User: A tryptophan sits just before the two active-site cysteines of this bacterial thioredoxin. How does the antibody Fv meet it?

Target: MAVTTITAANFQQEILAAQGVVLVDFWAAWCGPCQMLSPVVDEIAEEQPQIKVGKVNVDEQRELASQFQIELIPTLVAFKDGAEVGRLVGVHPKESILALVKK

Starting design: VH: QVQLVQSGSEVKKPGASVKVSCKASGYNLTNLTISWVRQAPGQGLEWMGWILFVFSMAKYGNNLQGRVTVTTDTSTATAYMEVRSLTSDDTAVYYCARLDDGDLKHRSDVWGQGTLVTVSS VL: DVVMTQSPLSLPVTLGQPASISCRSSQSLSHSEDESLLNWFQQRPGQSPRRLIYKASNRDSGVPDRFSGSGSGTTFTLKISRVEAEDVGIYYCMQMLELPITFGQGTKVEIK

Predicted starting complex, target first:
Amino acid sequence: MAVTTITAANFQQEILAAQGVVLVDFWAAWCGPCQMLSPVVDEIAEEQPQIKVGKVNVDEQRELASQFQIELIPTLVAFKDGAEVGRLVGVHPKESILALVKK
Amino acid sequence: QVQLVQSGSEVKKPGASVKVSCKASGYNLTNLTISWVRQAPGQGLEWMGWILFVFSMAKYGNNLQGRVTVTTDTSTATAYMEVRSLTSDDTAVYYCARLDDGDLKHRSDVWGQGTLVTVSS
Amino acid sequence: DVVMTQSPLSLPVTLGQPASISCRSSQSLSHSEDESLLNWFQQRPGQSPRRLIYKASNRDSGVPDRFSGSGSGTTFTLKISRVEAEDVGIYYCMQMLELPITFGQGTKVEIK
């Protein structure tokens, strides 16, 4: 499943109105840990088609990042049926990310 | 805050290896990326590579052709850089640094004090 | 590799006068619509480098406001509005957009 770029313009449709599980990666290109996590997030998108995967560039989407109180990147936020069900701050192994979205 | 303290200076002969340590203290290692940067006498800065501390995931600069290995030991909060097959061109001060850590409120860098490696016959 | 080219390489200045250092990249450093991933570092004699400017124009915490950065795309400038004695050292631009991370050659600022 392709990874979706999330912006203020599409956030309501892509995240809040989405049914099922959405995993959102808050990132920036200058962030070394973000670049190292990115392939893991891409793998989840490929391997778990039931999980919708989105990415928010915090440099382009400062208001959205502020709305979710993002203070350290990368931060992964999981949604189920439009409601946040958990988050992981900083880099975590793929196993922990999958656990986040499964319960 | 992150504080980076490096091992002391070293004198090596051509063909030997050197392993420089960089102890990180005063913080959470989860999001720490350590860069290694060297500076030959009277020369500019050269990035050698970086490593994500917790998972030992590394990326390297192109100019060292496989002679450099960076590693971490999370139990001692220490990063290591090893340079193999030393030549006189490897004489330099070697720095470890955290160049950016993803903290959106406090953007700063932290550098170790530098380790002089001298390669002479 | 992204090549970073600084000019001048040597910059003698008079105390209290402005200084200007140029940095050019071999390709665009634009990351987002209006931001370029260009950093400026200062290395005082005998010391480790310290970042002054990130994203081309943002001062790090504790950096005096006499330092300013500007530019976008491939061309960038670091200015010191009034040089003080503690500003002696070597200044480097650096890009982080693409690996390997690369630095300019350095500009040595000294008081004449």

Advisor: That is W30, in a loop contacted by CDR-H3 and the light chain. CDR-H1 and CDR-H2 cover P33, M36 and V91, while the light chain also faces the charged D59 and R62. Binder residues carry H: or L:, target residues have no prefix, and numbering is sequential along each chain. All structures and binding outcomes here are computed, and none is measured.

User: What do H:L52Y and H:D100G do in the first round?

Advisor: The pair ranks worse than the start. In CDR-H2, tyrosine hydrogen-bonds to the V91 backbone but loses leucine's contact with P33, and H:N31 loses its own hold on P33 and V91. In CDR-H3, glycine trades W30 packing for a backbone hydrogen bond with G32. Either mutation could be responsible.

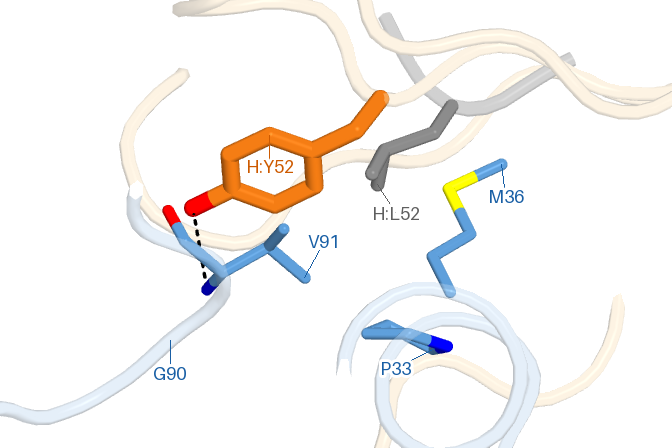
H:L52Y near P33, M36 and V91, with the old side chain gray, the new one orange and target residues blue. Only one of the repeated predictions is pictured each time, with dashes for its possible hydrogen bonds; a bond that most other predictions lack is treated as absent in the text.

User: What about H:D103V, H:R107V and L:E35D?

Advisor: They are predicted to be neutral, so the start stays. Position H:103 only grazes the target either way. H:V107 gives up arginine's packing on W30, and the shorter L:D35 loses the R62 salt bridge while remaining near the like-charged D59. New contacts from H:D100 to C31 and G32 may compensate.

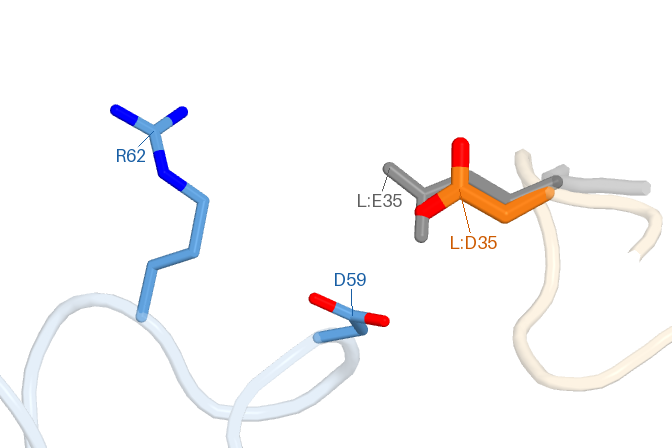
L:E35D with target residues D59 and R62.

User: And H:N31S, H:T33N and H:F55K?

Advisor: This round ranks far worse. Serine in CDR-H1 loses asparagine's hydrogen bonds to the I73 and V91 backbone, though H:N33 still meets P33. Lysine keeps V91 but loses the phenyl ring's contacts with H92 and P93. Both losses plausibly matter, but their effects cannot be separated.

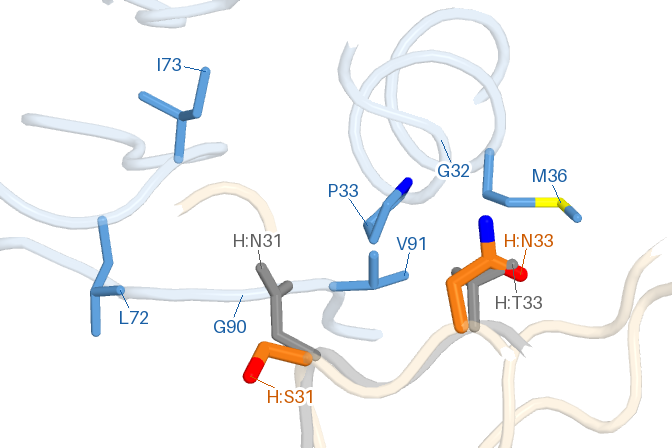
H:N31S and H:T33N near P33, L72, I73 and V91.

User: How does H:L104G fare alone?

Advisor: It is predicted to weaken binding greatly. This CDR-H3 leucine nestles among W30, V58, I70, E71 and I73, with a backbone hydrogen bond to E71. With glycine, no reliable placement of the complex emerges. Removing the side chain entirely may both empty the pocket and make the loop too flexible.

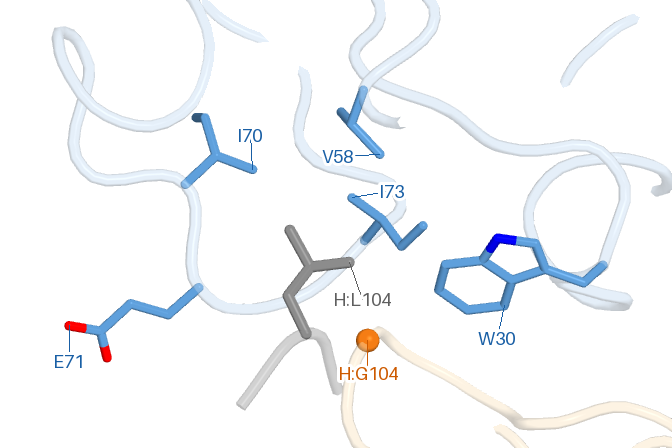
H:L104G with W30, V58, I70, E71 and I73.

User: What happens with L:L37F in CDR-L1?

Advisor: It is expected to hurt. Leucine touches both A29 and W30, whereas phenylalanine keeps only W30. Nearby L:H31 also loses its W27 packing and its hydrogen bond to the A29 backbone, suggesting that the larger ring disturbs the local fit.

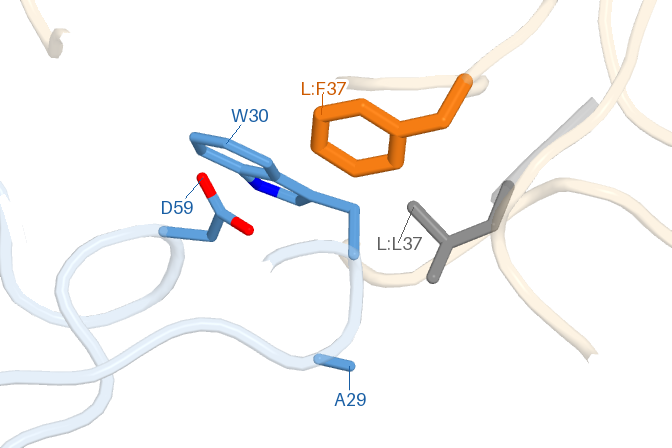
L:L37F beside A29, W30 and D59.

User: And H:G102T with H:R107P, both in CDR-H3?

Advisor: The ranking hardly moves, and the start remains the best design so far. Threonine keeps glycine's backbone bond with I73 and adds packing on P33 and I73, plus a further hydrogen bond. Proline loses W30, and the light chain loses contact with W27 and A29. Gains and losses may cancel.

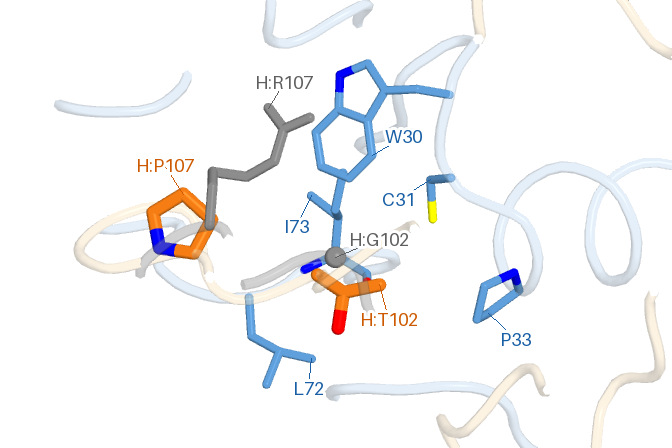
H:G102T and H:R107P near W30, P33 and I73.

User: What comes of H:T33V and H:M57K?

Advisor: Together they rank better and are carried forward. Valine rests on P33 as threonine did, and H:57 in CDR-H2 only brushes M36 before and after. Replacing a hydroxyl with a methyl may suit the nonpolar proline ring, but the contacts show no clear gain, and neither mutation is tested alone.

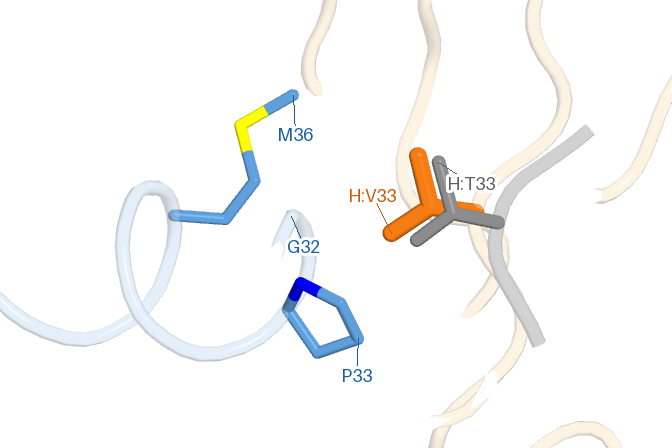
H:T33V with G32, P33 and M36.

User: On that design, what do H:T30V and H:V33K do?

Advisor: They are predicted to be strongly deleterious. Beforehand, H:T30 lies against G90 and V91, and H:V33 against P33. Afterwards, the binding arrangement is too uncertain to read. A long, charged lysine seems a poor partner for proline, though H:T30V may contribute too.

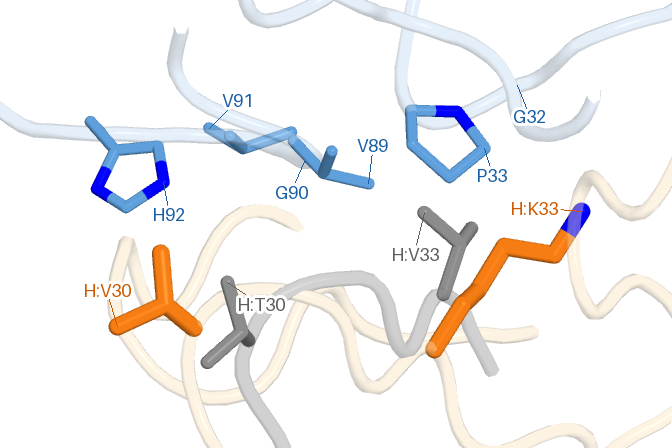
H:T30V and H:V33K near P33, G90 and V91.

User: How about L:S32T?

Advisor: It ranks about level and is not kept. This CDR-L1 serine only skims E60, while threonine packs against D59 and E60, and L:H31 gains a hydrogen bond to D59. Extra contact at this acidic patch brings no evident advantage.

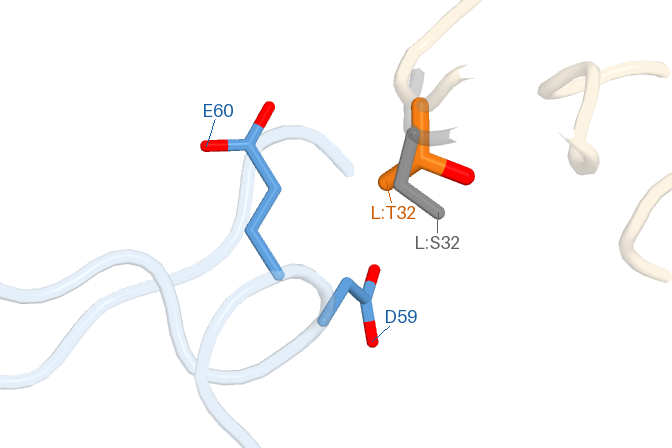
L:S32T beside D59 and E60.

User: What if H:D100N, H:L104G and L:E35I come together?

Advisor: The combination ranks far worse. The original residues supply packing on W30, the leucine's pocket contacts and the R62 salt bridge, and the variant has no dependable modelled position. H:L104G did likewise alone, so it could account for the drop without the other two.

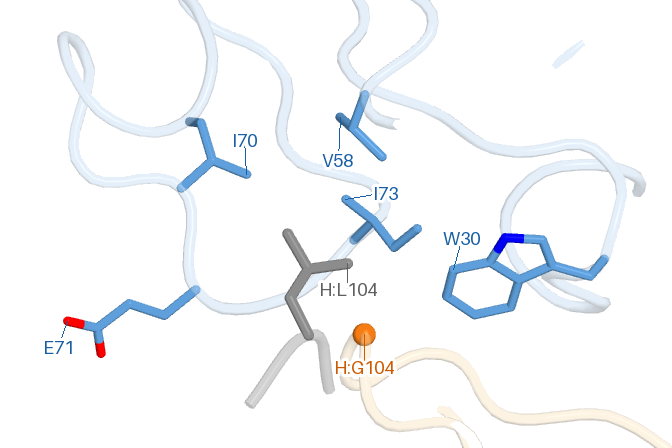
H:L104G shown against W30, V58, I70, E71 and I73.

User: And H:L52D in CDR-H2?

Advisor: It is predicted to strengthen binding, and it joins the best design so far. Aspartate keeps M36 but gives up V91, as does the hydrogen bond from H:N31. Meanwhile H:V54 packs on V91, H:T30 forms a backbone hydrogen bond with it, and H:V33 reaches M36. No salt bridge appears, so the benefit may come from neighbours settling around a smaller residue.

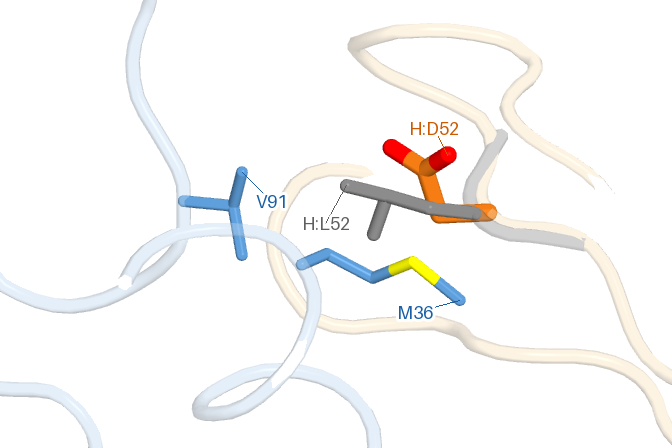
H:L52D with M36 and V91.

User: What does H:F55W do in the same loop?

Advisor: It is expected to hurt badly. Phenylalanine now spans M36, V40, V91, H92 and P93. Tryptophan picks up the target's L37 but leaves H92 and P93, and the salt bridge from H:K105 to E71 disappears. The bulkier ring probably cannot sit the same way in this largely nonpolar patch.

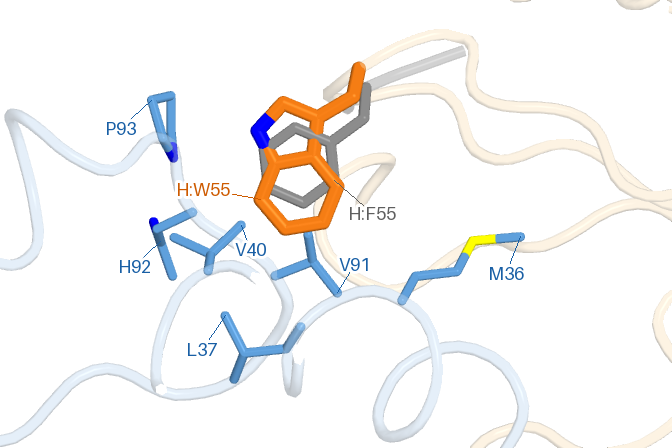
H:F55W among target residues M36, L37, V40, V91, H92 and P93.

User: How do H:T30N, H:N31L and H:G102T turn out?

Advisor: The trio is predicted to be beneficial, and all are kept. H:N30 retains the backbone bond with V91, adds another hydrogen bond to that backbone and packs on G90. H:L31 exchanges P33 and the I73 hydrogen bond for V89, staying on G90. H:T102 covers P33 while preserving its backbone bond with I73, and H:D101 gains one with W30. The mutations may complement each other, so none gets sole credit.

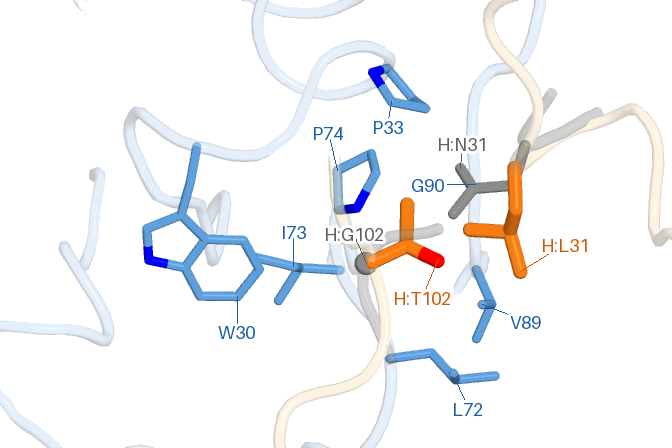
H:N31L and H:G102T near P33, I73, V89 and G90.

User: What about H:F55L, H:D100N and L:S32T?

Advisor: Little change is predicted, and they are set aside. Leucine holds V40, V91 and P93 but drops M36 and H92. H:N100 still packs on C31 and G32, with its hydrogen bond moving from the G32 backbone to that of W30. L:T32 has only a faint touch on D59 and E60. In this combination, a smaller nonpolar residue seems adequate at H:55.

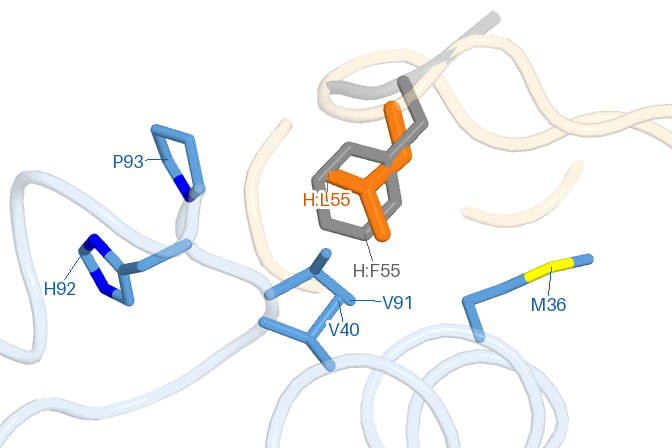
H:F55L with M36, V40, V91, H92 and P93.

User: And H:L104A?

Advisor: It ranks about the same, so leucine stays. Alanine keeps only W30, losing I70, I73 and the contacts with E71, including the backbone bond. Filling the pocket therefore seems dispensable here. Glycine's large penalty may instead reflect loop flexibility or lost W30 contact, although it was tried in earlier designs with different surroundings.

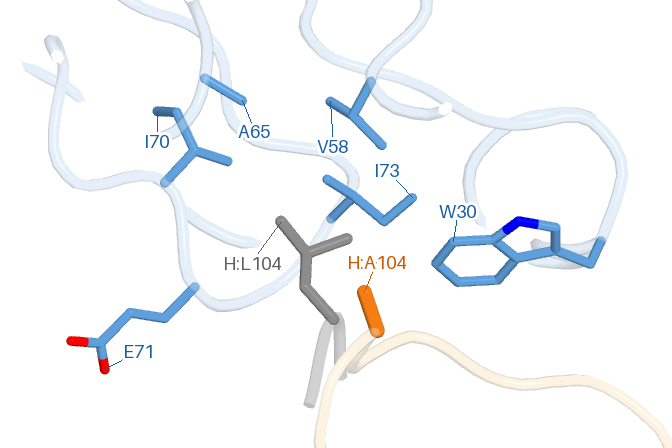
H:L104A with W30, V58, I70, E71 and I73.

User: Which design comes out best overall?

Advisor: The one carrying H:T30N, H:N31L, H:T33V, H:L52D, H:M57K and H:G102T, with the light chain unchanged. It ranks far better than the start, and its interface is predicted with confidence.

Final design: VH: QVQLVQSGSEVKKPGASVKVSCKASGYNLNLLVISWVRQAPGQGLEWMGWIDFVFSKAKYGNNLQGRVTVTTDTSTATAYMEVRSLTSDDTAVYYCARLDDTDLKHRSDVWGQGTLVTVSS VL: DVVMTQSPLSLPVTLGQPASISCRSSQSLSHSEDESLLNWFQQRPGQSPRRLIYKASNRDSGVPDRFSGSGSGTTFTLKISRVEAEDVGIYYCMQMLELPITFGQGTKVEIK

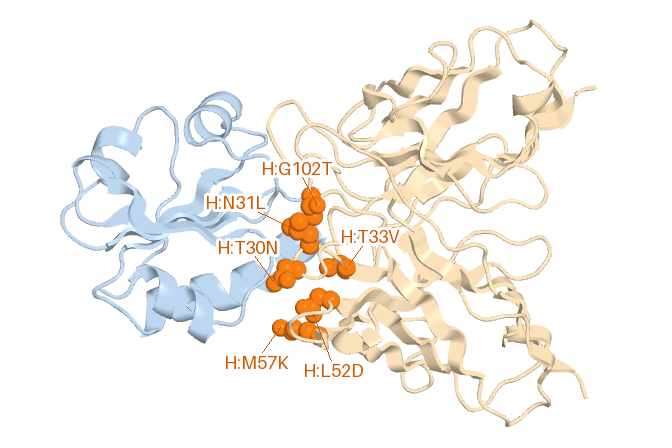
The whole final complex, with the target pale blue, the binder pale orange and side chains that differ from the start as orange spheres.

User: So what does this target want from a binder?

Advisor: The predictions favor nonpolar packing combined with hydrogen bonds to the target's backbone. Around W30, they favor leucine over phenylalanine at L:37, and leucine or alanine at H:104. The patch formed by M36, V40, V91 and P93 suits phenylalanine at H:55, perhaps also leucine, with the small aspartate at H:52.

As parts of combinations, they favor valine at H:33 against P33, asparagine at H:30 bonding to V91, leucine at H:31 over V89 and G90, and threonine at H:102 between P33 and I73. Extra contact with D59 and E60 earns little.

They argue most clearly against glycine at H:104 and tryptophan at H:55. Lysine at H:33 or H:55 also looks risky, though each was tried only alongside other mutations.